# Nanobody variants against Spiroplasma dephospho-CoA kinase

The target is dephospho-CoA kinase from Spiroplasma.

Target sequence: MKIIGVSGFIGSGKSTMLEHLSENPRIKVIEADKISKYVIYNKKILNFLKKFIPNSIENEKIERTVLRSELFNNHKLNEKFTKVAWPLISKEINLLIKKEINSDLIFVEAAVISGIKVKFDKTILLVKDNSQRIDRVRNRDNRDLKEIDSITEFQFKKLRKYKFDYILENNSDKQSFFKSIDDLIEKIKSED

Starting nanobody, numbered sequentially along its chain: QVQLVESGGGLVQPGGSLRLSCAASGFNFSSSLMYWVRQPPGKGLEWVSGIVIDYDLKIYADSVEGRFTIIRDNDKKMVYLQMTSLKTEDTAVYYCAKGNLIDNRNASLYEGQGTQVTVSS

All structures here are computed, and every judgement of binding rests on a predicted score for the interface rather than a measurement.

## Asn100 to Thr

Binder Asn100, here changed to threonine, rests against target Glu169, pairs with its backbone and hydrogen bonds to target Ser180. The mutation is predicted to weaken binding, so the starting nanobody remains the template, the best design so far. No reliable pose emerges. Threonine branches at its beta carbon, which may disturb the backbone pairing.

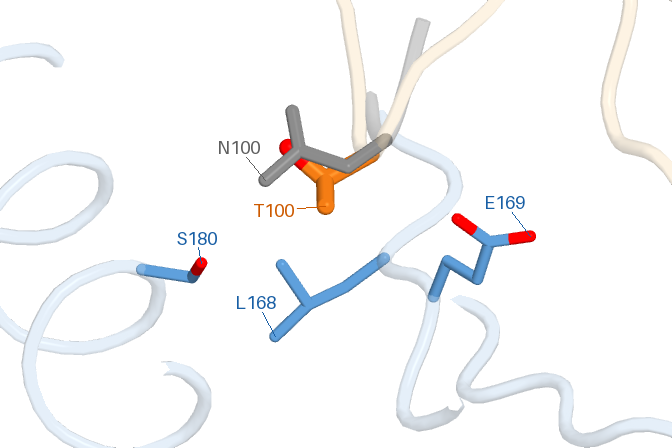
Asn100 to Thr, with the old side chain gray, the new one orange, and target Leu168, Glu169 and Ser180 blue. Each close-up shows one of several predicted models, with close polar atoms joined by dashes; only those that persist from model to model count as bonds in the text.

## Leu33 to Ile

Isoleucine replaces binder Leu33, which lies against target Val127, Ile167 and Glu169. Predicted affinity decreases sharply, and the complex cannot be modelled with confidence. Since these side chains are hydrophobic isomers, the likely problem is shape, with branching near the backbone fitting poorly here.

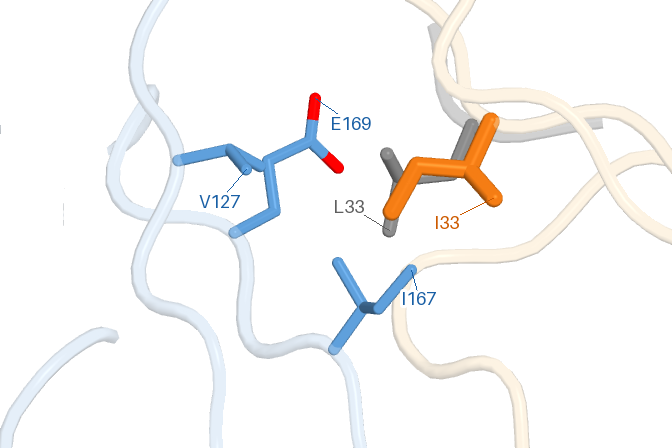
Leu33 to Ile beside target Val127, Ile167 and Glu169.

## Ile59 to Val

Binder Ile59, in contact with target Ile167, is shortened to valine. The design is superior by the score and becomes the template. Valine only grazes Ile167, and binder Arg105 loses its packing against target Lys122. The smaller residue may relieve crowding, although the contacts offer no clear explanation.

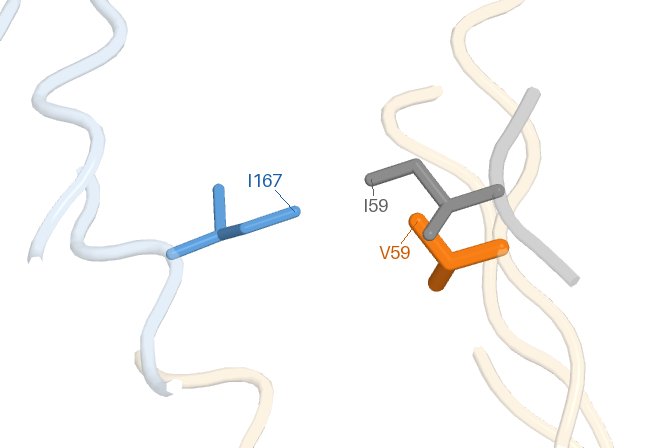
Ile59 to Val beside target Ile167.

## Leu33 to Ile and Asn104 to Leu

This design combines isoleucine at binder position 33 with leucine at 104. Leu33 touches target Ile167 and Glu169, while Asn104 lies against target Asp165 and hydrogen bonds to its backbone and that of Phe164. The pair is predicted to be strongly deleterious and yields no dependable pose. Ile33 was already damaging alone, so the effect of Leu104 remains unknown.

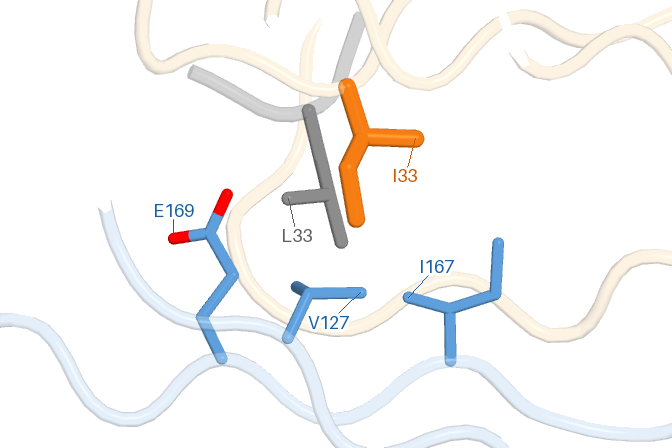
Leu33 to Ile with target Val127, Ile167 and Glu169.

## Ser31 to Ala

Alanine replaces binder Ser31, which touches target Asp129 and hydrogen bonds through its backbone to target Asn171. The mutation is predicted to be neutral and is not kept. Both contacts persist, suggesting that the hydroxyl is dispensable, although binder Asp54 loses a hydrogen bond to target Asn130.

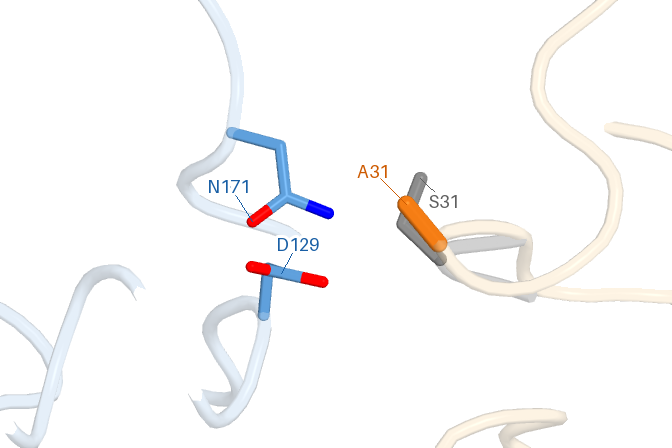
Ser31 to Ala beside target Asp129 and Asn171.

## Asn104 to Phe and Arg105 to Trp

Binder Asn104, bonded to the target backbone at Phe164 and Asp165, becomes phenylalanine. Its neighbour Arg105, which forms a salt bridge with Asp165 and lies near target Lys122, becomes tryptophan. The design is far inferior by the score, and its placement is uncertain. Two bulky rings may suit this charged patch poorly, but their effects cannot be separated.

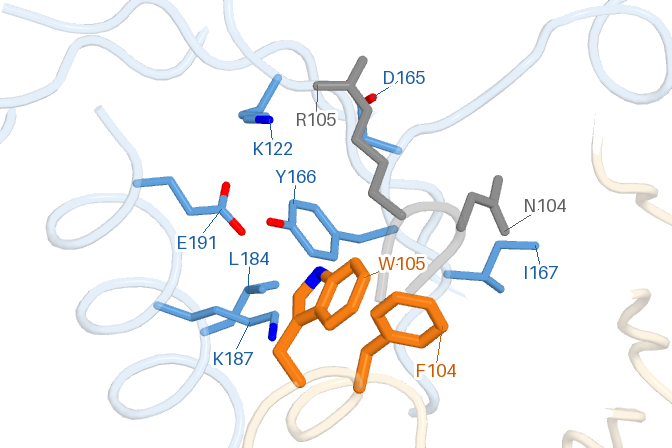
Asn104 to Phe and Arg105 to Trp laid onto the template's pose, near target residues including Lys122, Asp165, Tyr166 and Glu191.

## Asp54 to Ser

Serine replaces binder Asp54, which contacts and hydrogen bonds to target Asn130 but sits close to the similarly charged target Asp129. Predicted affinity increases, and the mutation is carried forward. Ser54 still hydrogen bonds with Asn130, and binder Val59 now settles against target Ile167. Removing the repulsion between carboxylates probably explains the gain.

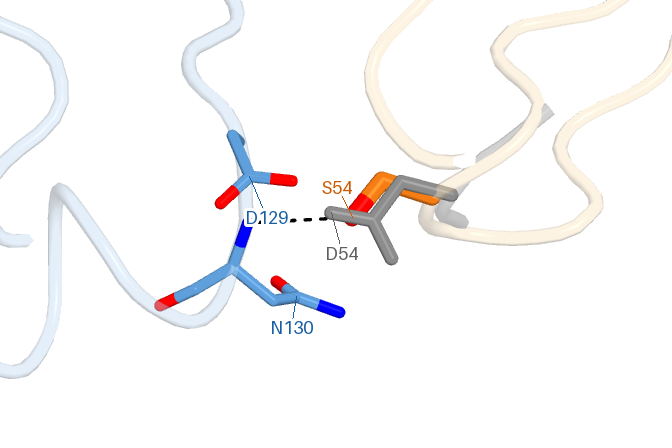
Asp54 to Ser beside target Asp129 and Asn130.

## Asn104 to Lys

Binder Asn104, which touches target Asp165 and bonds to the backbone there and at Phe164, becomes lysine. This is predicted to strengthen binding and gives a new template. Lys104 keeps only the backbone pairing with Asp165, and binder Asp103 loses its packing against target Lys187. These losses do not explain the improvement, though a positive charge near Asp165 might help.

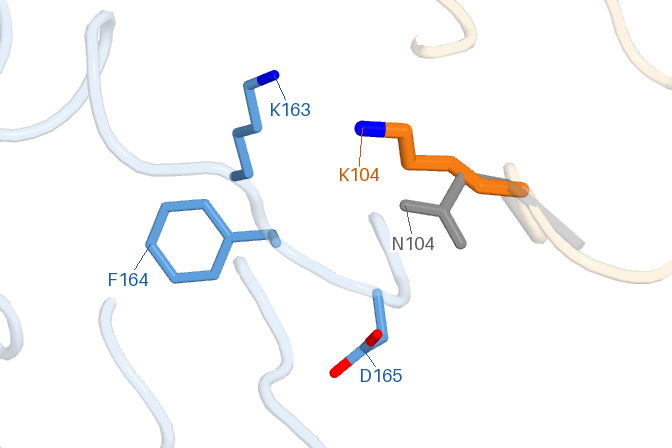
Asn104 to Lys beside target Lys163, Phe164 and Asp165.

## Ser54 to Thr

Threonine adds a methyl group to binder Ser54, a hydrogen bonding partner of target Asn130. Predicted affinity is essentially unchanged, and serine stays. Thr54 touches target Asp129 and keeps the bond to the Asn130 backbone, but loses the bond from its own backbone. Either small, uncharged residue appears adequate.

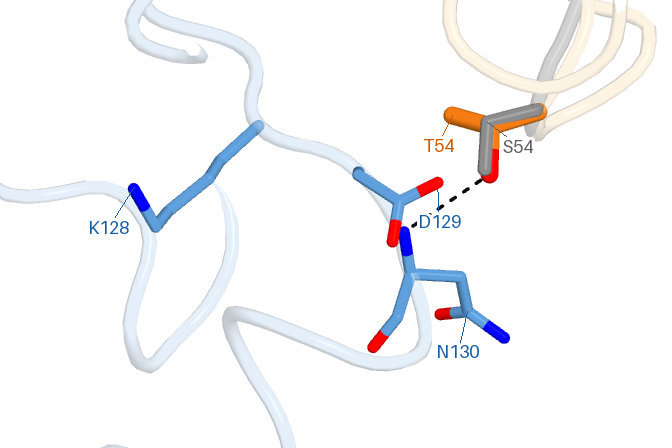
Ser54 to Thr beside target Lys128, Asp129 and Asn130.

## Asp103 to Arg

Arginine reverses the charge of binder Asp103, which rests on target Tyr166 and forms a salt bridge with target Lys187, close to target Glu191. The mutation is predicted to weaken binding greatly. Arg103 retains the Tyr166 contact and bridges to Glu191, but brings a positive charge beside Lys187, while binder Leu33 regains contact with target Ile167. Complementing Lys187 seems to matter more than complementing Glu191.

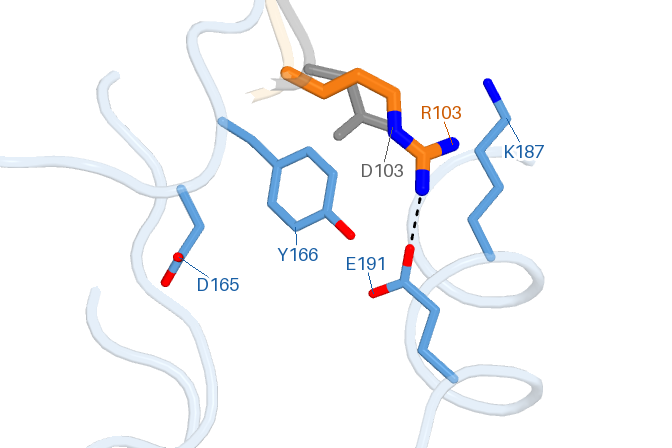
Asp103 to Arg among target Asp165, Tyr166, Lys187 and Glu191.

## Tyr55 to Glu

Binder Tyr55, here changed to glutamate, nestles against target Phe9, Val127 and Asn130 and hydrogen bonds to the backbone of target Lys128. Predicted affinity decreases steeply, and no trustworthy pose is obtained. The likely cost is exchanging a broad aromatic surface for a charge in a largely hydrophobic site.

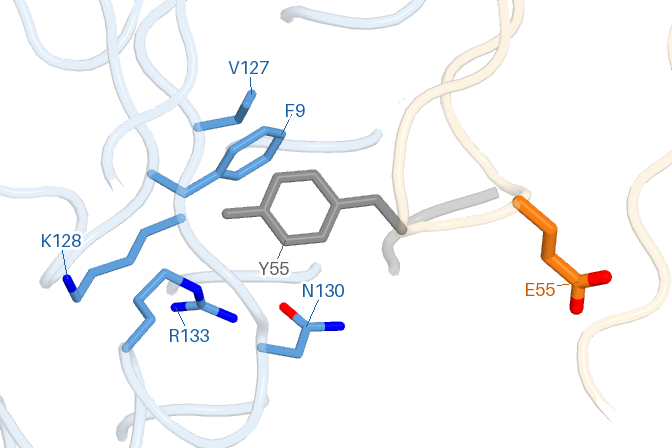
Tyr55 to Glu laid onto the template's pose, with target Phe9, Val127, Lys128, Asn130 and Arg133.

## Ile102 to Met

Methionine replaces binder Ile102, which lies against target Ile167 and pairs with its backbone. The design is equivalent by the score and is not adopted. Met102 preserves both interactions, and binder Leu33 also reaches Ile167. The backbone pairing apparently accommodates either hydrophobic side chain.

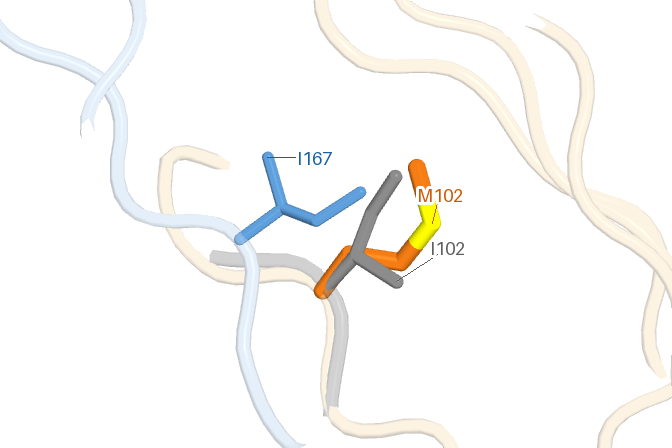
Ile102 to Met beside target Ile167.

## Ser54 to Gly and Asn100 to Ser

Binder Ser54, hydrogen bonded to target Asn130, becomes glycine, while binder Asn100, bonded to target Ser180 and the Glu169 backbone, becomes serine. Together they are predicted to be neutral, and the template stands. Both positions keep their backbone hydrogen bonds and lose those from their side chains. The lost bonds probably contribute little, unless the mutations offset each other.

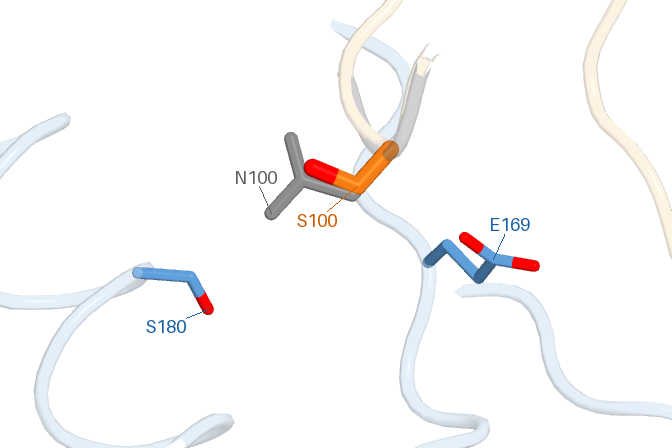
Asn100 to Ser beside target Glu169 and Ser180.

## Ser31 to Ala alongside Ser54 and Lys104

Alanine again replaces binder Ser31, which still contacts target Asp129 and Asn171 in the updated template. Predicted affinity is about the same, and serine is retained. The packing and backbone hydrogen bond both survive, again implying little role for the hydroxyl.

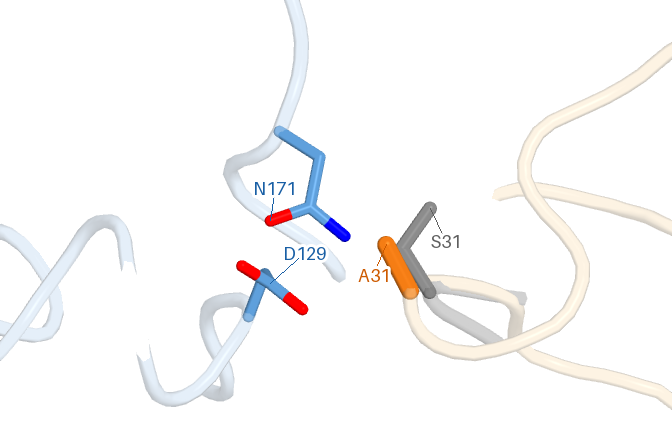
Ser31 to Ala with target Asp129 and Asn171.

## Lys104 to Trp

Binder Lys104, whose only contact is its backbone pairing with target Asp165, becomes tryptophan. The mutation is predicted to be highly deleterious, leaving the binding geometry unresolved. A large, rigid ring may obstruct a pairing that asparagine and flexible lysine both allow, consistent with the earlier design containing Phe104.

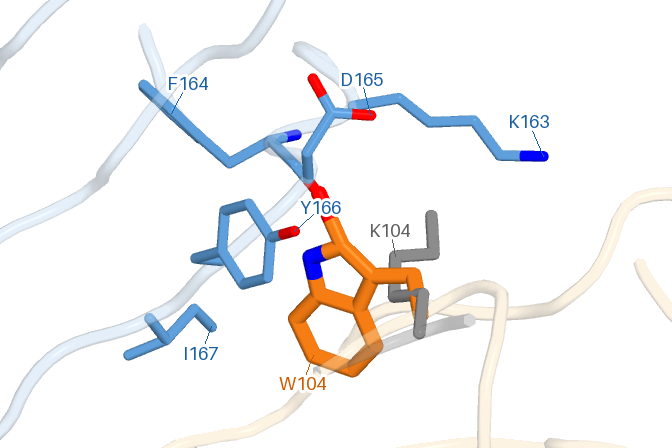
Lys104 to Trp beside target residues Lys163 through Ile167.

## Leu33 to Met and Arg105 to His

Methionine replaces binder Leu33, which now touches only target Glu169, and histidine replaces binder Arg105, which lies near the positive target Lys122. The pair is predicted to be beneficial and is kept. Met33 reaches both Ile167 and Glu169 of the target, and His105 contacts and hydrogen bonds to target Asp165, while binder Val52 loses contact with Ile167. The reach of an unbranched chain and reduced charge repulsion may both help, but neither mutation is tested alone.

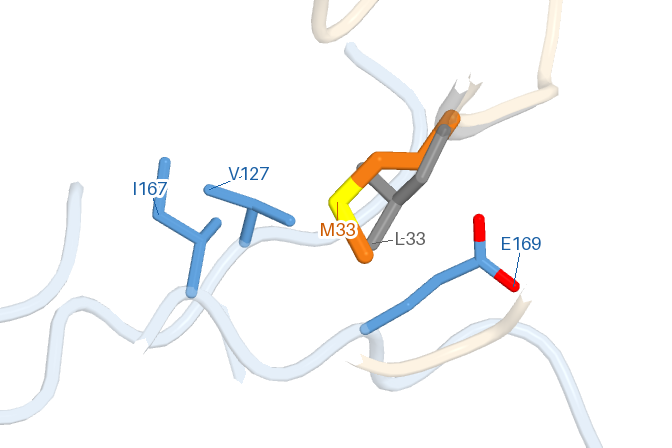
Leu33 to Met beside target Val127, Ile167 and Glu169.

## The combined mutations and the target's preferences

The best design carries Leu33 to Met, Asp54 to Ser, Ile59 to Val, Asn104 to Lys and Arg105 to His. It is far superior to the starting nanobody by the score, and its interface is modelled with confidence.

Final sequence: QVQLVESGGGLVQPGGSLRLSCAASGFNFSSSMMYWVRQPPGKGLEWVSGIVISYDLKVYADSVEGRFTIIRDNDKKMVYLQMTSLKTEDTAVYYCAKGNLIDKHNASLYEGQGTQVTVSS

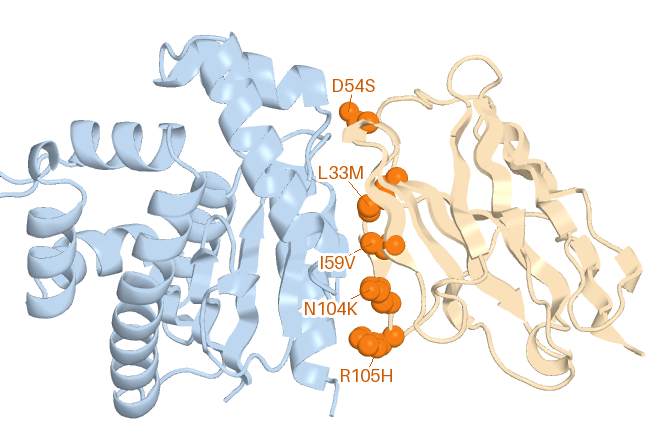
The whole final complex, with the target pale blue, the binder pale orange and side chains that differ from the start as orange spheres.

The predictions favor a binder whose backbone at positions 100, 102 and 104 pairs with target Glu169, Ile167 and Asp165. Hydrophobic contacts flank this pairing: binder Met33, Val59 and Ile102 gather around target Ile167, and aromatic Tyr55 covers target Phe9 and Val127. Binder Leu101 meets target Tyr166, Leu168 and Leu184, although its contribution is untested.

Among the polar positions, the predictions favor a small, uncharged residue at 54 near target Asp129, aspartate at 103 facing target Lys187, and lysine at 104. Histidine at 105 is supported only in combination with Met33. Alanine at 31 and methionine at 102 are tolerated. The changes predicted to be worth avoiding are beta branching at 33 or 100, an acidic residue at 54 or 55, charge reversal at 103 and a bulky aromatic residue at 104.